A protein surface made largely of helices, with greasy side chains lying among charged ones, poses a double problem: a binder has to cover the hydrocarbon while compensating any polar group it strips of water. The UPF0122 protein JFY71_08260, from Bacillota, presented such a surface to a nanobody. All structures and binding outcomes here were predicted computationally, and none was measured.

Target sequence: MEKLVEVAILFDYYGELLSKKQFKMVDEYYNEDLSLTEIAELNNISKQAVSENLKRAINKLYSFEKKLNLINKGYNASKLLKKIKEDLNNLALKYSFSEEIIYKDIIFEIDKFLDENAGDNYL

Starting nanobody, numbered sequentially rather than by an antibody scheme: QLQLVESGGGLVQAGGSLRLSCTASGSTYGMGWFRQGPGKEREFVAVIYSPFGITYYVDSVKGRFTISRDNAKNTLYLQMNSLKSEDTAVYYCAARLRLQRQFDYWGKGTRVTVSS

Here is the predicted structure of the unmutated complex.
């Protein structure tokens, strides 16, 4: 269960770095919810070959994160920006500058980043 | 709307070198090169990500190709050395603006032909 979510997140970030054959097979298993047997029939290969190909593709996805660290960096940046946003909101209430254009612009940019990185806390 | 324009493709003999360029019309988070050889599927070649310039290469080009980026010019480069006939392809520049999104922006490609 937890690994399924991890692989889905990795696939969202790094799937395009896989070969097209690897991409399609990961997509069939994790997004289309096909069984190993169904994938084997669609690709005219053995069930064992499907399992081995998926394992290699998933290992590549993990190696991309190990090298590139995009998911972990996004998660840490989101945590920091949430804290900064909270502190800014508190200051804006305390000193009555919630209507300042600069304040609103800062909050908008933070919210834009947080929206783009939502859901990455599983890794 | 982000636009990507590749240049630098051409005909080169095996063992030779080429340098590809891709100019982006705006800032990007990650950029990469992909290629499609004759009768083949498009494949990943190399990527580079901001702000630390972290790179990743497909195994077949490691040690021969170098990806780099000039942030001031919004320009991505691919230095291709020790070219082989199997490097013959249309090379595409691609970009992503966000951490959670796949490559959403693609150039039209530049052709590289490696003759024996």
């Amino acid at each position: 269960m937890e690994k399924l979510v991890e692989v889905a997140i990795l696939f969202d970030y790094y799937g395009e770095l896989l070969s097209k054959k690897q991409f399609k097979m990961v997509d069939e298993y994790y997004n289309e919810d096909l069984s190993l047997t169904e994938i084997a029939e669609l690709n005219n290969i053995s069930k064992q070959a499907v399992s081995e190909n998926l394992k290699r593709a998933i290992n590549k996805l993990y190696s991309f994160e190990k090298k590139l660290n995009l998911i972990n960096k996004g998660y840490n940046a989101s945590k920091l920006l949430k804290k900064i946003k909270e502190d800014l909101n508190n200051l804006a209430l305390k000193y009555s500058f919630s209507e300042e254009i600069i304040y609103k612009d800062i909050i908008f940019e933070i919210d834009k980043f947080l929206d783009e990185n939502a859901g990455d806390n599983y890794l | 709307q982000l636009q990507l324009v590749e240049s630098g493709g051409g005909l080169v003999q095996a063992g030779g070198s080429l340098r590809l360029s891709c100019t982006a019309s705006g800032s990007t988070y990650g950029m990469g090169w992909f290629r499609q050889g004759p009768g083949k599927e498009r494949e990943f070649v190399a990527v580079i990500y901001s702000p630390f310039g972290i790179t990743y290469y497909v195994d077949s080009v490691k040690g021969r190709f170098t990806i780099s980026r000039d942030n001031a010019k919004n320009t991505l480069y691919l230095q291709m050395n020790s070219l082989k006939s199997e490097d013959t392809a249309v090379y595409y520049c691609a970009a992503r603006l966000r951490l959670q999104r796949q490559f959403d922006y693609w150039g039209k490609g530049t052709r590289v032909t490696v003759s024996s």

The nanobody mutation Y56W left predicted binding about the same and was not kept. Tryptophan lay against the target's F64, K67 and L68 just as tyrosine had, so the larger ring apparently added little on this mostly hydrophobic patch.

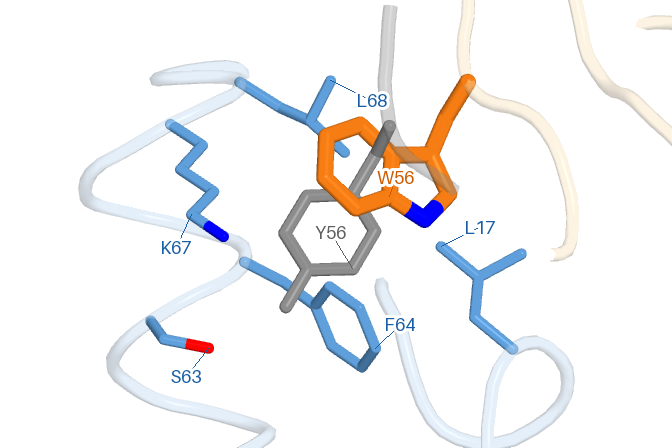
Y56W beside target F64, K67 and L68, with the old side chain gray, the new one orange and target residues blue. Throughout, dashed lines are the polar contacts of just the one model drawn; the text goes by what most predictions agree on, which may be fewer bonds.

Y56Q+R98K gave a predicted loss and was dropped. It removed both that ring and the arginine that had formed a salt bridge with the target's E116. The variant could not be placed reliably, and neither mutation could be blamed alone.

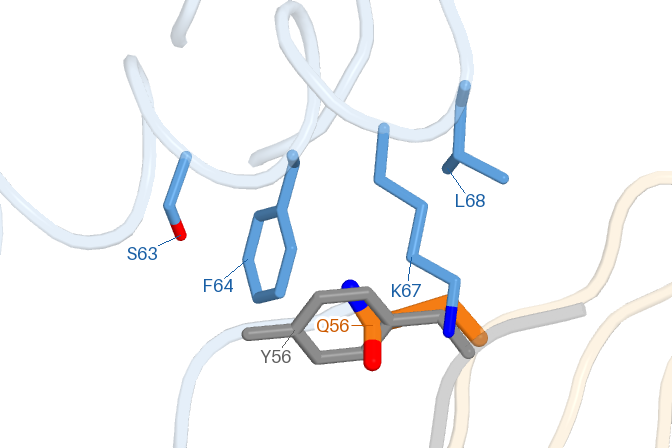
Y56Q with target F64, K67 and L68.

R101G was predicted to stabilize the complex and became the best design so far. The arginine had found no steady partner, whereas glycine formed a backbone-to-backbone hydrogen bond with the target's D12. Shedding the side chain may have let this loop, CDR3, settle closer, since the backbone of binder L99 also gained a bond to target N117.

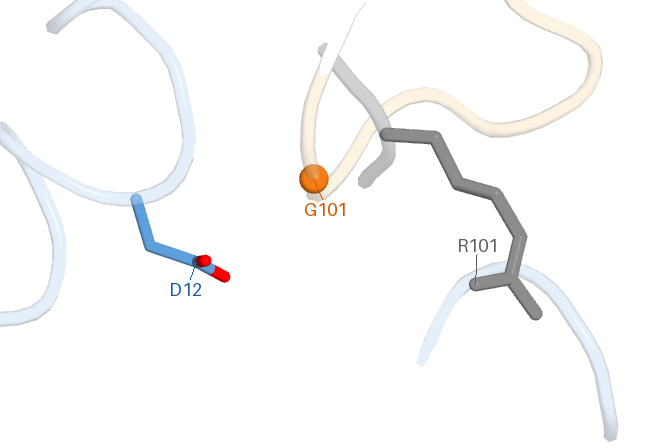
R101G beside target D12.

Y56N brought a large predicted loss and was discarded. Tyrosine had covered the target's F64 and L68, and with asparagine no dependable binding geometry emerged. A short polar amide was probably a poor substitute for an aromatic face on these side chains.

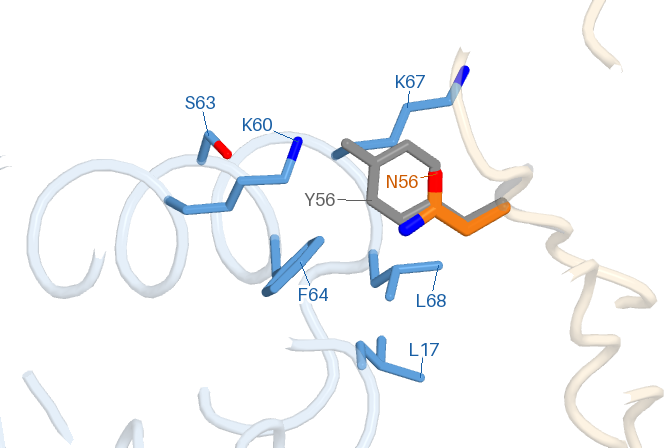
Y56N laid onto the earlier pose, near target F64 and L68.

Q102R produced a predicted gain and was carried forward with R101G. Glutamine had merely rested on the target's E16. Arginine kept that contact, lay against target F11, formed a salt bridge with D12 and hydrogen-bonded to the backbones of both. Its reach, positive charge and multiple donors appeared well matched to this acidic stretch of helix.

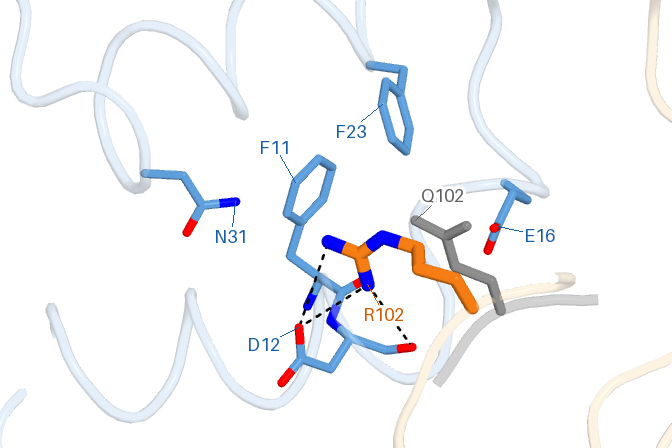
Q102R among target F11, D12 and E16.

Y49L+R96L was predicted to destabilize the complex severely and was rejected. Binder L49 still reached the target's L70 and added L68. At position 96, however, leucine could not replace arginine's hydrogen bonds to the backbone of target D12 and Y13, and it only grazed L70. The nanobody shifted, plausibly for want of that anchor, although the mutations were not separated.

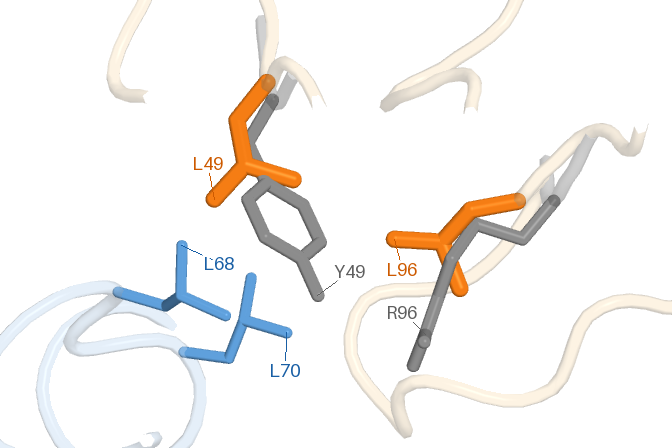
Y49L+R96L near target L68 and L70, with the old binder laid onto the new pose.

Y49L+L99V was set aside after a large predicted loss. Here leucine 49 scarcely reached the target's L70, where tyrosine had rested. Valine 99 touched target Y13 and L70, but the former packing and backbone hydrogen bond with N117 were gone. Either smaller side chain could have spoiled the fit.

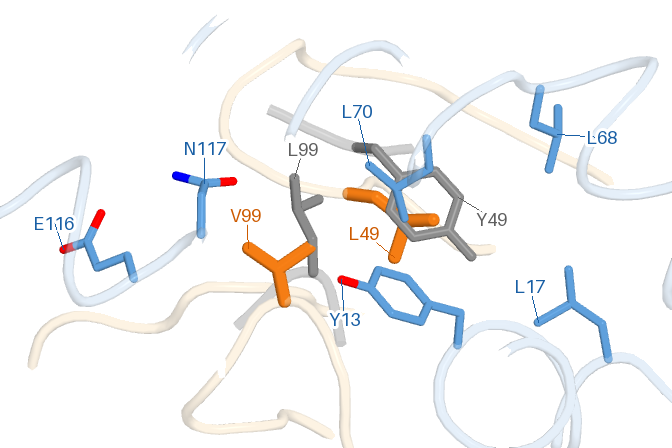
Y49L+L99V with target Y13, L70 and N117.

With Y29V+Y49F came a predicted gain, and both mutations joined the best design so far. Phenylalanine preserved the contact with target L70, suggesting that the hydroxyl at 49 was dispensable. Valine 29 kept target E116 while giving up F113 and N117. Meanwhile binder L99 gained contact with target Y13 and exchanged its backbone bond to N117 for one to the backbone of E116. This rearrangement may explain the gain, which could not be assigned to either mutation.

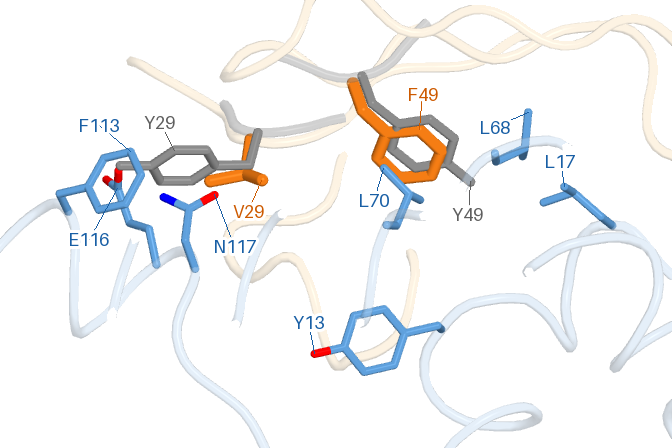
Y29V+Y49F with target L70, F113, E116 and N117.

L99G was predicted to destabilize the complex, so leucine stayed. Glycine retained the backbone bond to the target's E116 but lost the packing against Y13, L70 and N117, and binder G101 lost its bond to target D12. The leucine side chain probably both filled space and steadied the loop.

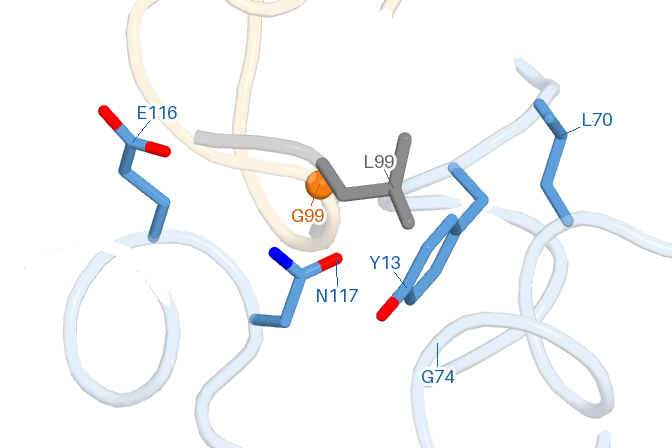
L99G amid target Y13, L70, E116 and N117.

T55F+G101R made no appreciable difference to predicted binding and was not adopted. Either residue at 55 only brushed the target's L68. Restoring arginine at 101 removed the backbone bond to target D12, and binder R96 and R102 lost backbone partners too, but R96 gained a salt bridge with target E16. Such compensation may be why glycine's earlier advantage did not show in this setting.

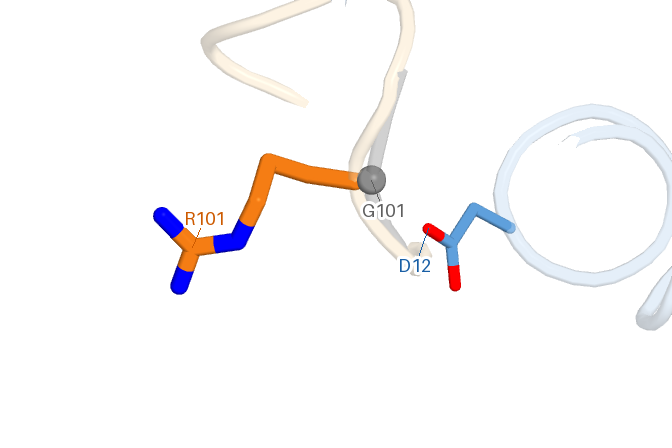
G101R beside target D12.

L97Y was predicted to be roughly neutral and was left out. Leucine had hardly met the target's E116, while tyrosine lay against it and hydrogen-bonded to D115. Binder R96 and L99 each gave up a contact, though, so the added interactions may only have offset those lost.

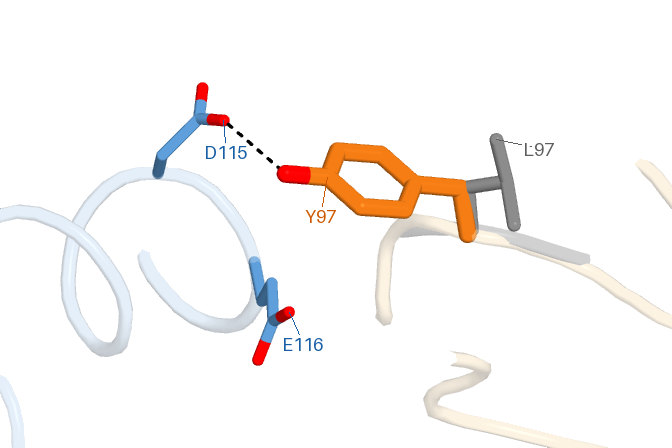
L97Y next to target D115 and E116.

L97G+L99G caused a large predicted loss and went no further. Neither glycine held a steady contact, and position 99 lost even the backbone bond to target E116 that had survived L99G alone. With glycine already at 101, the loop may have become too flexible to hold its shape.

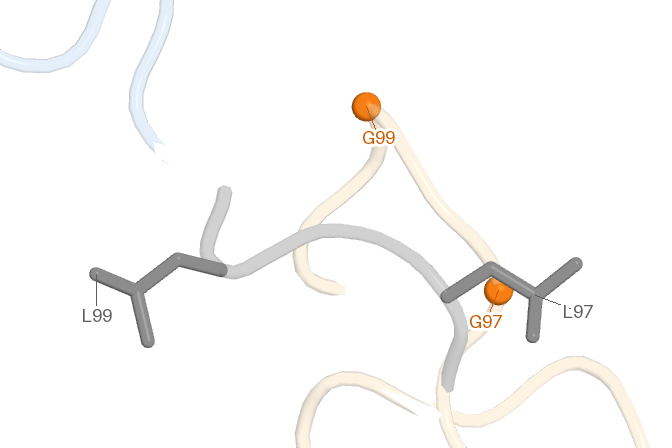
L97G+L99G, with the old binder laid onto the new pose and no target residue near enough to draw.

For V47L+Q100S the prediction was a loss, and neither mutation was retained. Leucine 47 met the target's L17 as valine had. Glutamine 100 had packed against target D12, Y13 and D120, hydrogen-bonding to D12 and the backbone of D120, whereas serine kept only the Y13 contact. Serine's short reach seemed the likelier cause, though it was not tested alone.

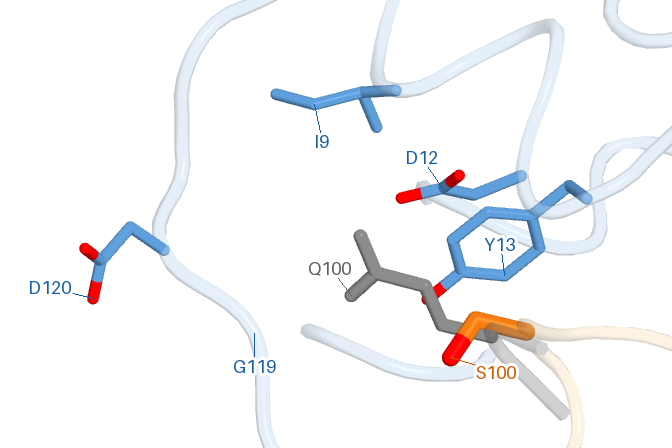
Q100S with target D12, Y13 and D120.

I54F+Q100L was predicted to destabilize the complex greatly and was discarded. Phenylalanine 54 kept the target's L68 and K73 but traded L70 for N69. Leucine 100 still lay against target D12 and Y13, yet lost D120 and glutamine's hydrogen bonds. Extra bulk at 54, hydrocarbon beside a carboxylate at 100, or both could have been responsible.

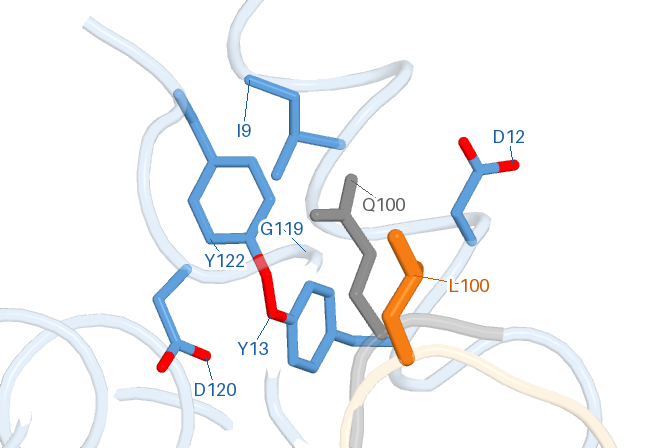
Q100L with target D12, Y13 and D120.

F49Q led to a large predicted loss, and phenylalanine was retained. The ring had rested on the target's L70, while the glutamine variant could not be positioned with confidence. This single change suggested that the leucine needed a nonpolar face opposite it.

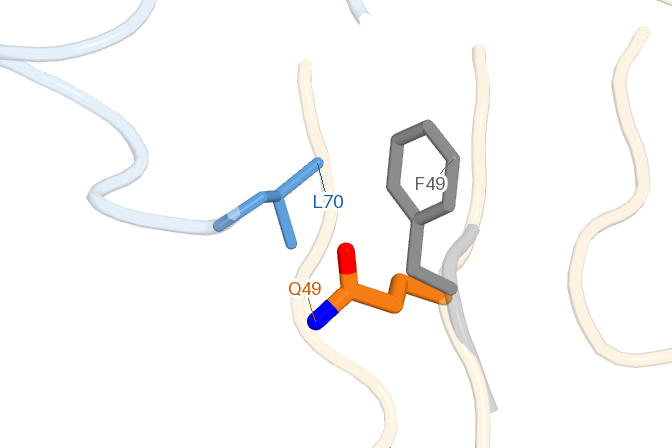
F49Q laid onto the earlier pose, beside target L70.

F103Y left the predicted stability essentially unchanged and was not taken up. Both residues lay against the target's E16 and hydrogen-bonded to it through their own backbone, an interaction to which a ring hydroxyl would be expected to add little.

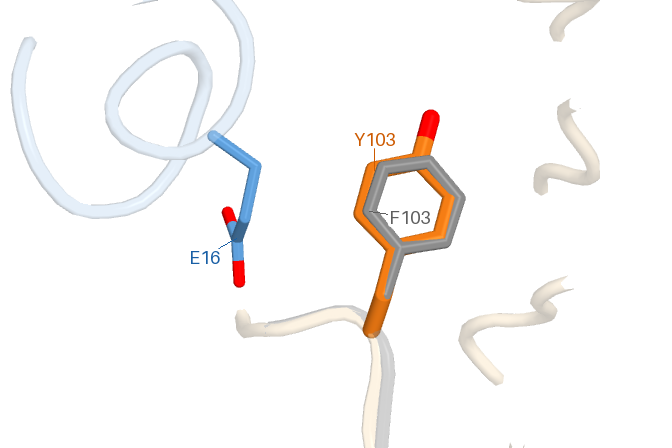
F103Y beside target E16.

The best design overall carried Y29V+Y49F+R101G+Q102R, with a confidently modelled interface and a large predicted gain over the start.

Its sequence: QLQLVESGGGLVQAGGSLRLSCTASGSTVGMGWFRQGPGKEREFVAVIFSPFGITYYVDSVKGRFTISRDNAKNTLYLQMNSLKSEDTAVYYCAARLRLQGRFDYWGKGTRVTVSS

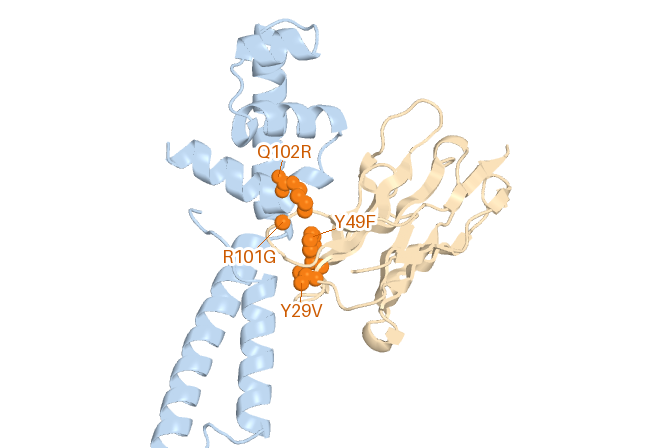
The final complex, with the target pale blue, the binder pale orange and the side chains that differ from the start as orange spheres.

The predictions favored a binder that met this target with two kinds of chemistry. The target's hydrophobic L17, F64, L68 and L70 were covered by binder F44, V47, F49, I54 and Y56. Aromatic rings were preferred at 49 and 56: phenylalanine or tyrosine at the former, tyrosine or tryptophan at the latter. Around the target's acidic D12, E16 and E116, the predictions favored long hydrogen-bond donors and close backbone contact from CDR3. That meant arginine at 102, leucine as a nonpolar support at 99 and, depending on context, glycine at 101. Arginine at 96 and glutamine at 100 also appeared worth keeping, on the evidence of paired mutations only.

The changes to avoid, by the same predictions, were polar amides at 49 or 56, glycine in place of leucine 99 and probably hydrocarbon in place of the donors at 96 and 100. Larger side chains at 56, 97 or 103 were tolerated but brought no predicted gain.